The target was the bacterial sulfur carrier subunit of molybdopterin synthase, a small protein that delivers sulfur during molybdenum cofactor synthesis. The site was a patch of largely hydrophobic strand residues, bordered by the end of a helix, several loops and the C-terminal tail. All structures and binding outcomes here were predicted, not measured.

The target sequence: MINQEITPGFITVEFLGIPKLKAGVPFCKAPAGSLSSIINNLKNRFPKLSQEFLPSPSGKSHVLYSLNGDYFLNDPDTILLDGQQLLIISADAGG

The starting 64-residue minibinder: SSEASLSLSYEIKELRQSAAPDNPEEFEKLLKKGLAEATSDEEREFYRAMSRIHKRYVERRRKQ

Modelled complex:
């Protein structure tokens, strides 16, 4: 009952720049949920992306996250919902 | 050079992650400069995506 009213869905992940090169596809689907859970899902599916998600020694992320292309996300606990889009954007390889 | 382009991309990332730009016109100029100086398809794609997101941000603020 509760799961059907809060049914997890799917988001579209769009890769732009270096993430697209590393993922080998322009976009994919991932289960809706927290930003951190989505990132973990992507790490397992796209091993070449793993370094891009790691914080640098300075603590800065190598990639930017955007919800629907409307604004940037910086809280890993942010919940993305069914039908939303996560953009993962970088011009620079993390190493 | 690729080092200069990477420095600019890091500056842009820091500005967007820390706060809304104080001067959206100056931020737009940085994005246009980055696109004009880009040497790879990945860099161009980055600057186009950033420009799209910045434009929507400015439009949303004007409607608020």

The binder engaged through its first and third helices. Its Phe46, Ala49, Met50 and Ile53 covered a patch around target Leu64, Phe72 and Ile89. On either side, binder Glu45 paired with target Lys20, and binder Arg56 and Arg60 with target Asp70. Each candidate was made from the baseline, the best design so far, and compared with it.

The first candidate had tyrosine in place of Leu6, histidine in place of Glu45, phenylalanine in place of Ile53 and lysine in place of Arg60, and its complex was predicted to be far less stable. No reliable pose emerged. Disturbing salt bridges on both flanks, or crowding target Gly69 and Phe72 with a rigid ring, may have been responsible.

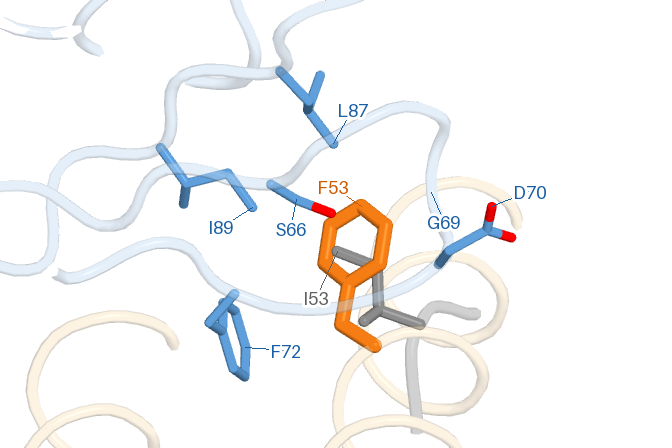
Phenylalanine in place of Ile53 near target Gly69 and Phe72, with the old side chain gray, the new one orange and target residues blue. Throughout, dashed lines are the polar contacts of just the one model drawn; the text counts only contacts that most of the models share.

Swapped into the baseline, tryptophan in place of Arg16 and valine in place of Glu42 left predicted binding about the same. Both preserved the old packing, tryptophan against target Phe72 and valine against target Gly17, Ile18 and Leu21, with Ala91 added. The binder shifted, trading contacts along its first helix, and neither change was kept.

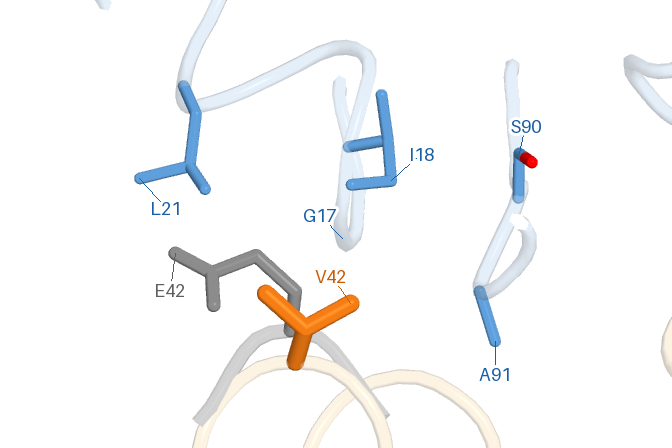
Valine in place of Glu42, with target Gly17, Ile18, Leu21 and Ala91.

Histidine in place of Tyr10, alanine in place of Lys13 and glutamine in place of Glu43 were expected to raise affinity. Where tyrosine had only grazed target Asp92, histidine hydrogen-bonded to both Asp92 and His62. Alanine gave up a backbone hydrogen bond but still rested on target Leu64, and glutamine met target Ala93. Closer engagement of the tail plausibly helped, and all three changes were carried forward.

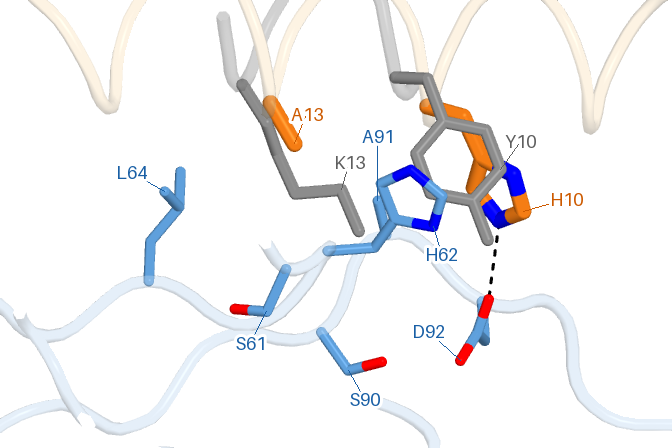
Alanine in place of Lys13 and histidine in place of Tyr10, with target His62, Leu64 and Asp92.

On the third helix, aspartate in place of Glu45, valine in place of Phe46 and aspartate in place of Arg56 greatly weakened modelled binding. Asp45 kept the salt bridge to target Lys20, but valine covered less of the target and the pose shifted. Asp56 lost the bridge to target Asp70, putting a probably unwelcome negative charge near it.

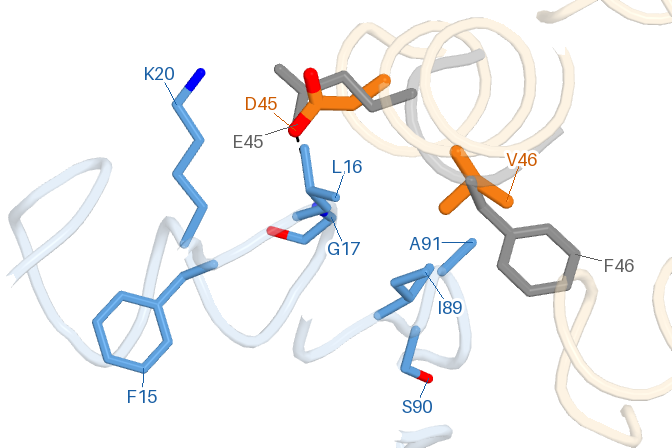
Valine in place of Phe46 and aspartate in place of Glu45, with target Lys20, Ile89 and Ala91.

With alanine in place of Leu6, lysine in place of Arg52 and isoleucine in place of Arg56, the complex showed severely impaired predicted binding. Its arrangement was uncertain, but isoleucine could not have reproduced arginine's salt bridge to target Asp70 or its hydrogen bonds to the neighboring backbone.

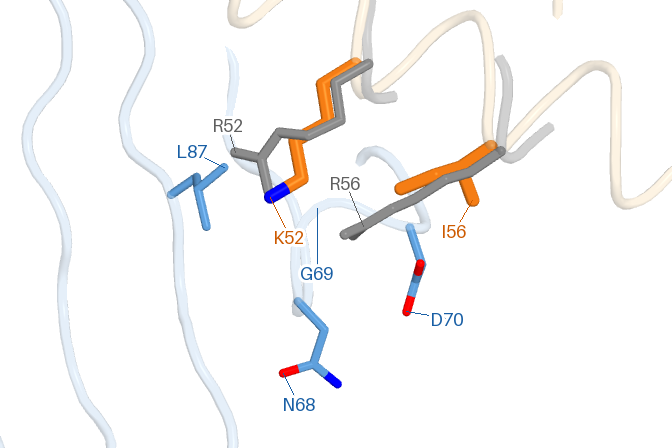
Isoleucine in place of Arg56 and lysine in place of Arg52, with target Asn68, Gly69, Asp70 and Leu87.

Once the binder acquired isoleucine in place of Leu6, asparagine in place of His10 and leucine in place of Arg61, the complex was predicted to be more stable. Asparagine kept a hydrogen bond to target His62, while Ile6 and Leu61 made no lasting contact. Binder Gln17 gained a backbone hydrogen bond to target Asn74, but contacts with the tail were lost, so the interface did not clearly explain the gain. This became the baseline.

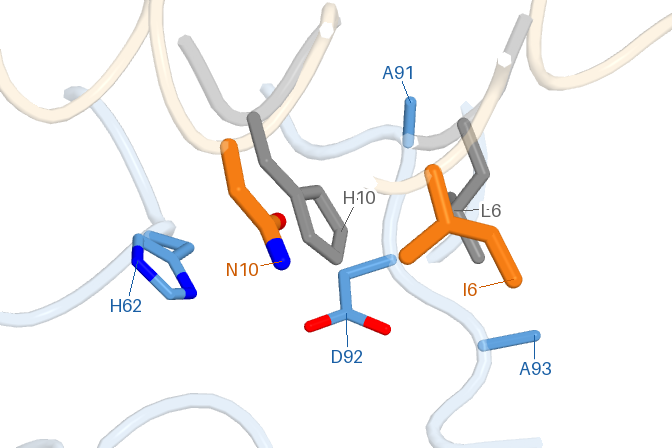
Asparagine in place of His10 and isoleucine in place of Leu6, with target His62 and Asp92.

Introduced into that baseline, alanine in place of Arg16, methionine in place of Gln17 and arginine in place of Glu42 sharply impaired computed binding. Alanine still touched target Phe72, but methionine could not make glutamine's hydrogen bonds to the backbone of target Ser61 and Val63. Arg42 held target Ile18 while losing Gly17 and Leu21. Either loss could have mattered.

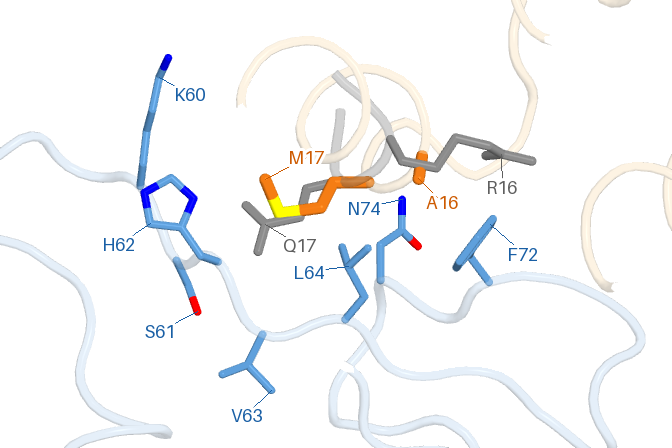
Methionine in place of Gln17 and alanine in place of Arg16, with target Ser61, Val63, Leu64 and Phe72.

Histidine in place of Gln17, tryptophan in place of Met50 and leucine in place of Arg60 were expected to lower affinity greatly. The binder could not be placed with confidence. Tryptophan may have been too bulky for methionine's spot on target Leu64 and Phe72, and leucine's side chain could not hydrogen-bond to target Asp70.

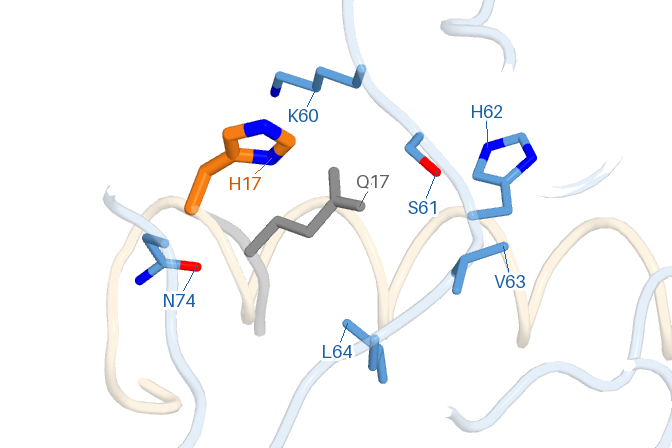
Histidine in place of Gln17, with target Ser61, Val63, Leu64 and Asn74.

One change on each contacting helix, histidine in place of Asn10 and methionine in place of Ile53, weakened predicted binding by a wide margin. The pose moved, and position 10 left target His62 for Ser61 and Leu64. Methionine kept isoleucine's contacts with target Gly69 and Phe72, leaving no obvious cause for so large a drop.

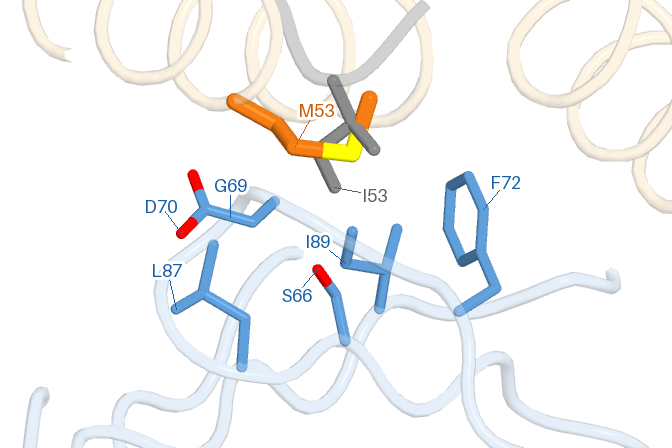
Methionine in place of Ile53, with target Ser66, Gly69 and Phe72.

With histidine in place of Asn10, tryptophan in place of Arg16 and lysine in place of Arg56, the complex showed much poorer modelled binding. Histidine touched target His62 without the old hydrogen bond, and tryptophan stayed on target Phe72. Lysine only brushed the target's Asn68 to Asp70 loop, suggesting that charge alone could not replace arginine's reach and branched hydrogen-bonding group.

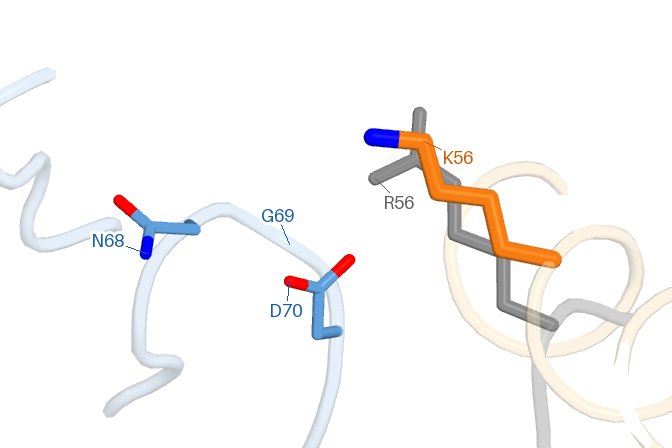
Lysine in place of Arg56, with target Asn68, Gly69 and Asp70.

Given glutamine in place of Asn10, serine in place of Ala13 and methionine in place of Arg52, the binder was predicted to form a far less stable complex. There was no dependable pose to inspect. Ala13 had sat against target His62 and Leu64, where a hydroxyl may have been costly to bury, though the other changes could also have contributed.

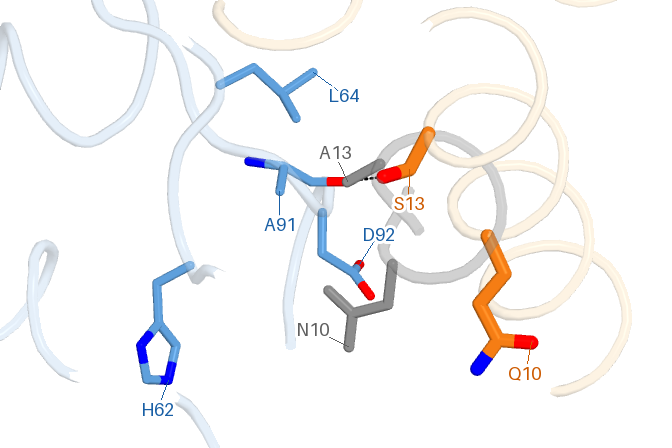
Serine in place of Ala13 and glutamine in place of Asn10, with target His62 and Leu64.

Swapped into the baseline, serine in place of Glu14, methionine in place of Arg16, tryptophan in place of Phe46 and valine in place of Met50 badly impaired predicted binding. Met16 stayed on target Phe72 and tryptophan reached along the tail, but valine lost target Leu64. Serine bonded to target Lys60, and binder positions 10, 13 and 14 all left target His62. The new tail contacts apparently did not compensate.

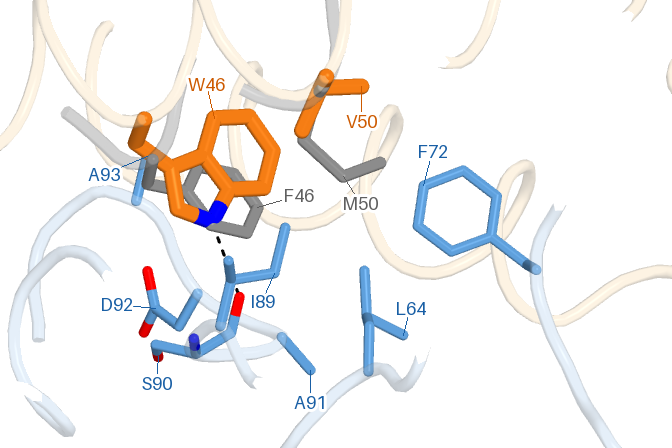
Tryptophan in place of Phe46 and valine in place of Met50, with target Leu64, Phe72, Ile89 and Ala93.

Histidine in place of Glu42, serine in place of Arg56 and asparagine in place of Arg60 were expected to reduce affinity steeply. No convincing pose was found. Both arginines had held the loop around target Asp70, and short, neutral replacements probably lacked the reach and charge to do so.

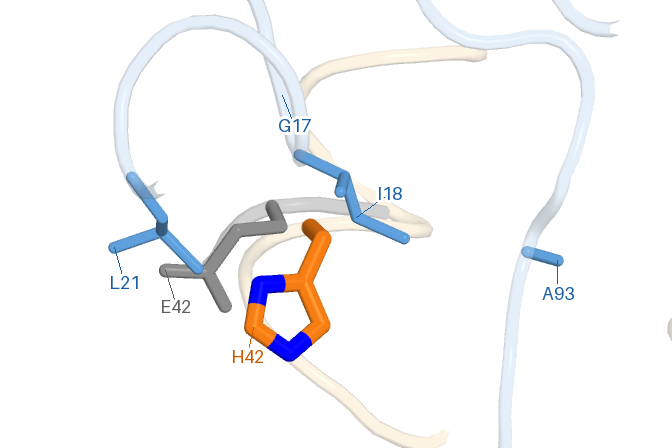
Histidine in place of Glu42, with target Gly17, Ile18 and Leu21.

Another pair, lysine in place of Leu8 and methionine in place of Ile53, greatly weakened computed binding. Neither residue at position 8 made consistent contact, while methionine added packing on target Leu87 and Ile89. The binder shifted and its Asn10 and Ala13 lost target His62, perhaps outweighing that extra packing.

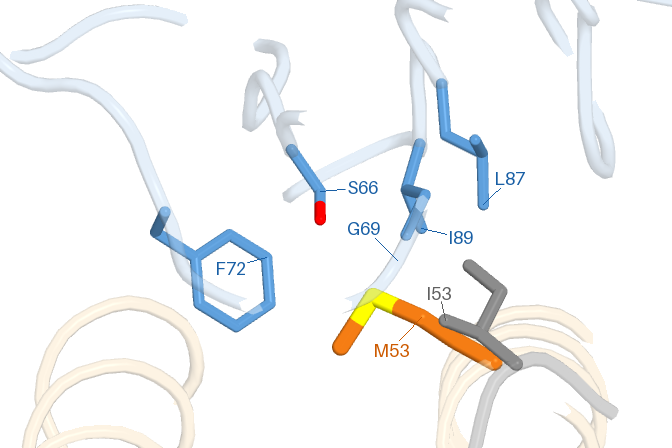
Methionine in place of Ile53, with target Phe72, Leu87 and Ile89.

With lysine in place of Leu8, histidine in place of Asn10, tryptophan in place of Arg16 and methionine in place of Ile53, the complex showed improved predicted binding. In a shifted pose, histidine lay against target Lys60, Ser61 and Leu64 and bonded to the Ser61 backbone. Methionine spread across target Ser66, Gly69, Tyr71 and Phe72, tryptophan leaned on that same Phe72, and binder Glu3 reached target Ser56 and Ser58. Lys8 had no steady partner. Each change had appeared in a much poorer candidate, so the benefit seemed to depend on the combination. All four were kept.

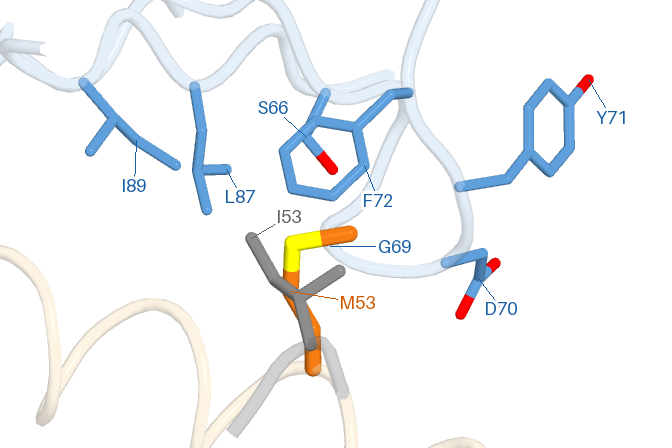
Methionine in place of Ile53, with target Ser66, Gly69, Tyr71 and Phe72.

When the binder took on arginine in place of Ser5, lysine in place of Gln17, valine in place of Gln43 and histidine in place of Arg60, the complex was predicted to be less stable. Arg5 gained a salt bridge to target Asp92, and valine stayed on target Ala93. However, lysine lost the hydrogen bond to target Phe72's backbone and histidine let go of target Asp70, which probably cost more.

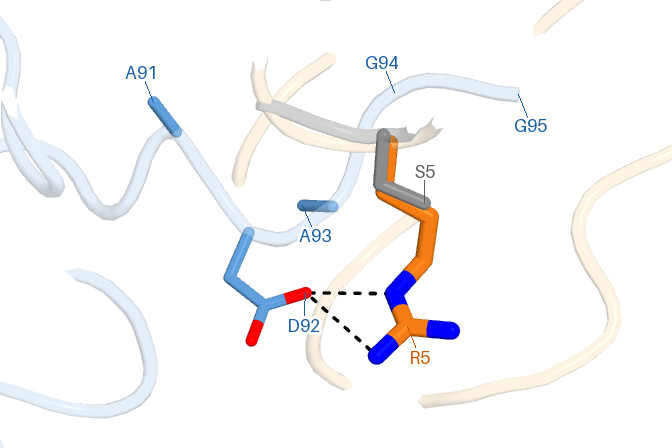
Arginine in place of Ser5, with target Asp92, Ala93 and Gly94.

Put into the baseline, glutamate in place of Gln43 and isoleucine in place of Met53 impaired modelled binding. Glutamate touched target Gly94 instead of Ala93, and isoleucine exchanged target Ser66 and Tyr71 for Leu16, Leu87 and Ile89. Binder Arg56 also lost its salt bridge to target Asp70, a possible indirect cost of restoring these starting residues.

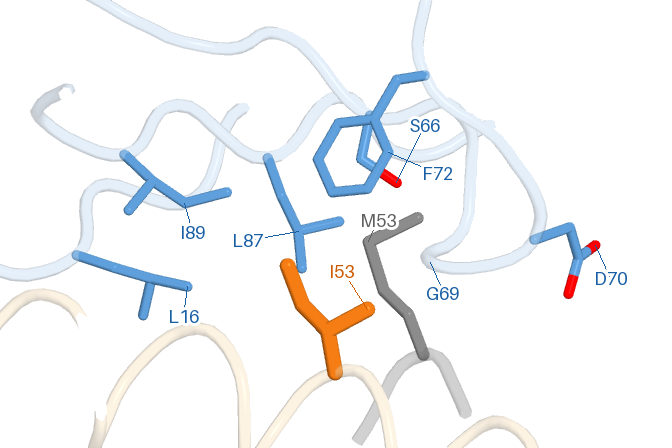
Isoleucine in place of Met53, with target Leu16, Phe72, Leu87 and Ile89.

Alanine in place of Ser9 and valine in place of Glu42 were expected to raise affinity. Each gave up a hydrogen bond to the target's backbone and gained packing on target Asp92, with valine still against target Gly17 and Ile18. Binder Ile6 lost contacts, but Ser5 formed hydrogen bonds with target Asp92 and Ala93, suggesting a better-seated tail. Both changes were kept.

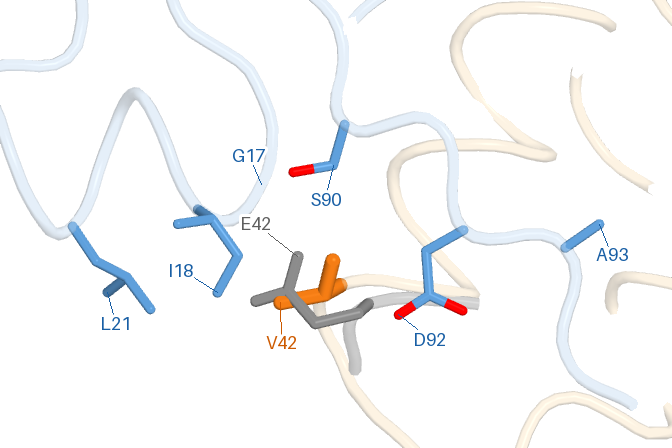
Valine in place of Glu42, with target Gly17, Ile18 and Asp92.

That candidate was the best overall, with a confidently modelled interface and far better predicted binding than the start.

Its sequence: SSEASISKAHEIAELWQSAAPDNPEEFEKLLKKGLAEATSDVQREFYRAMSRMHKRYVERLRKQ

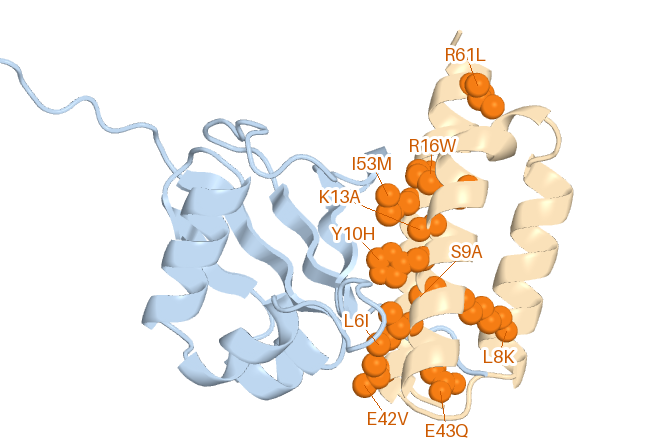
The whole final complex, with the target pale blue, the binder pale orange and side chains that differ from the start as orange spheres.

For this target, the predictions favored a hydrophobic center with polar anchors around it. In the best design, binder Ala13, Trp16, Phe46, Ala49, Met50 and Met53 covered target Leu64, Tyr71, Phe72 and Ile89. Arginines at binder positions 56 and 60 held target Asp70, Glu45 paired with target Lys20, and Gln17 and His10 hydrogen-bonded to the target's backbone. Small side chains at 5 and 9, with valine at 42 and glutamine at 43, accommodated the tail.

The predictions disfavored every candidate that replaced binder Arg56, Arg60, Gln17 or Glu45, or that made Phe46 or Met50 larger or smaller, although none of those changes was tried alone. Positions 10, 16, 42 and 53 depended on their company. The favored approach was to preserve the arginine anchors, the polar side chains at 17 and 45 and the central packing, and to judge the surrounding changes in combination.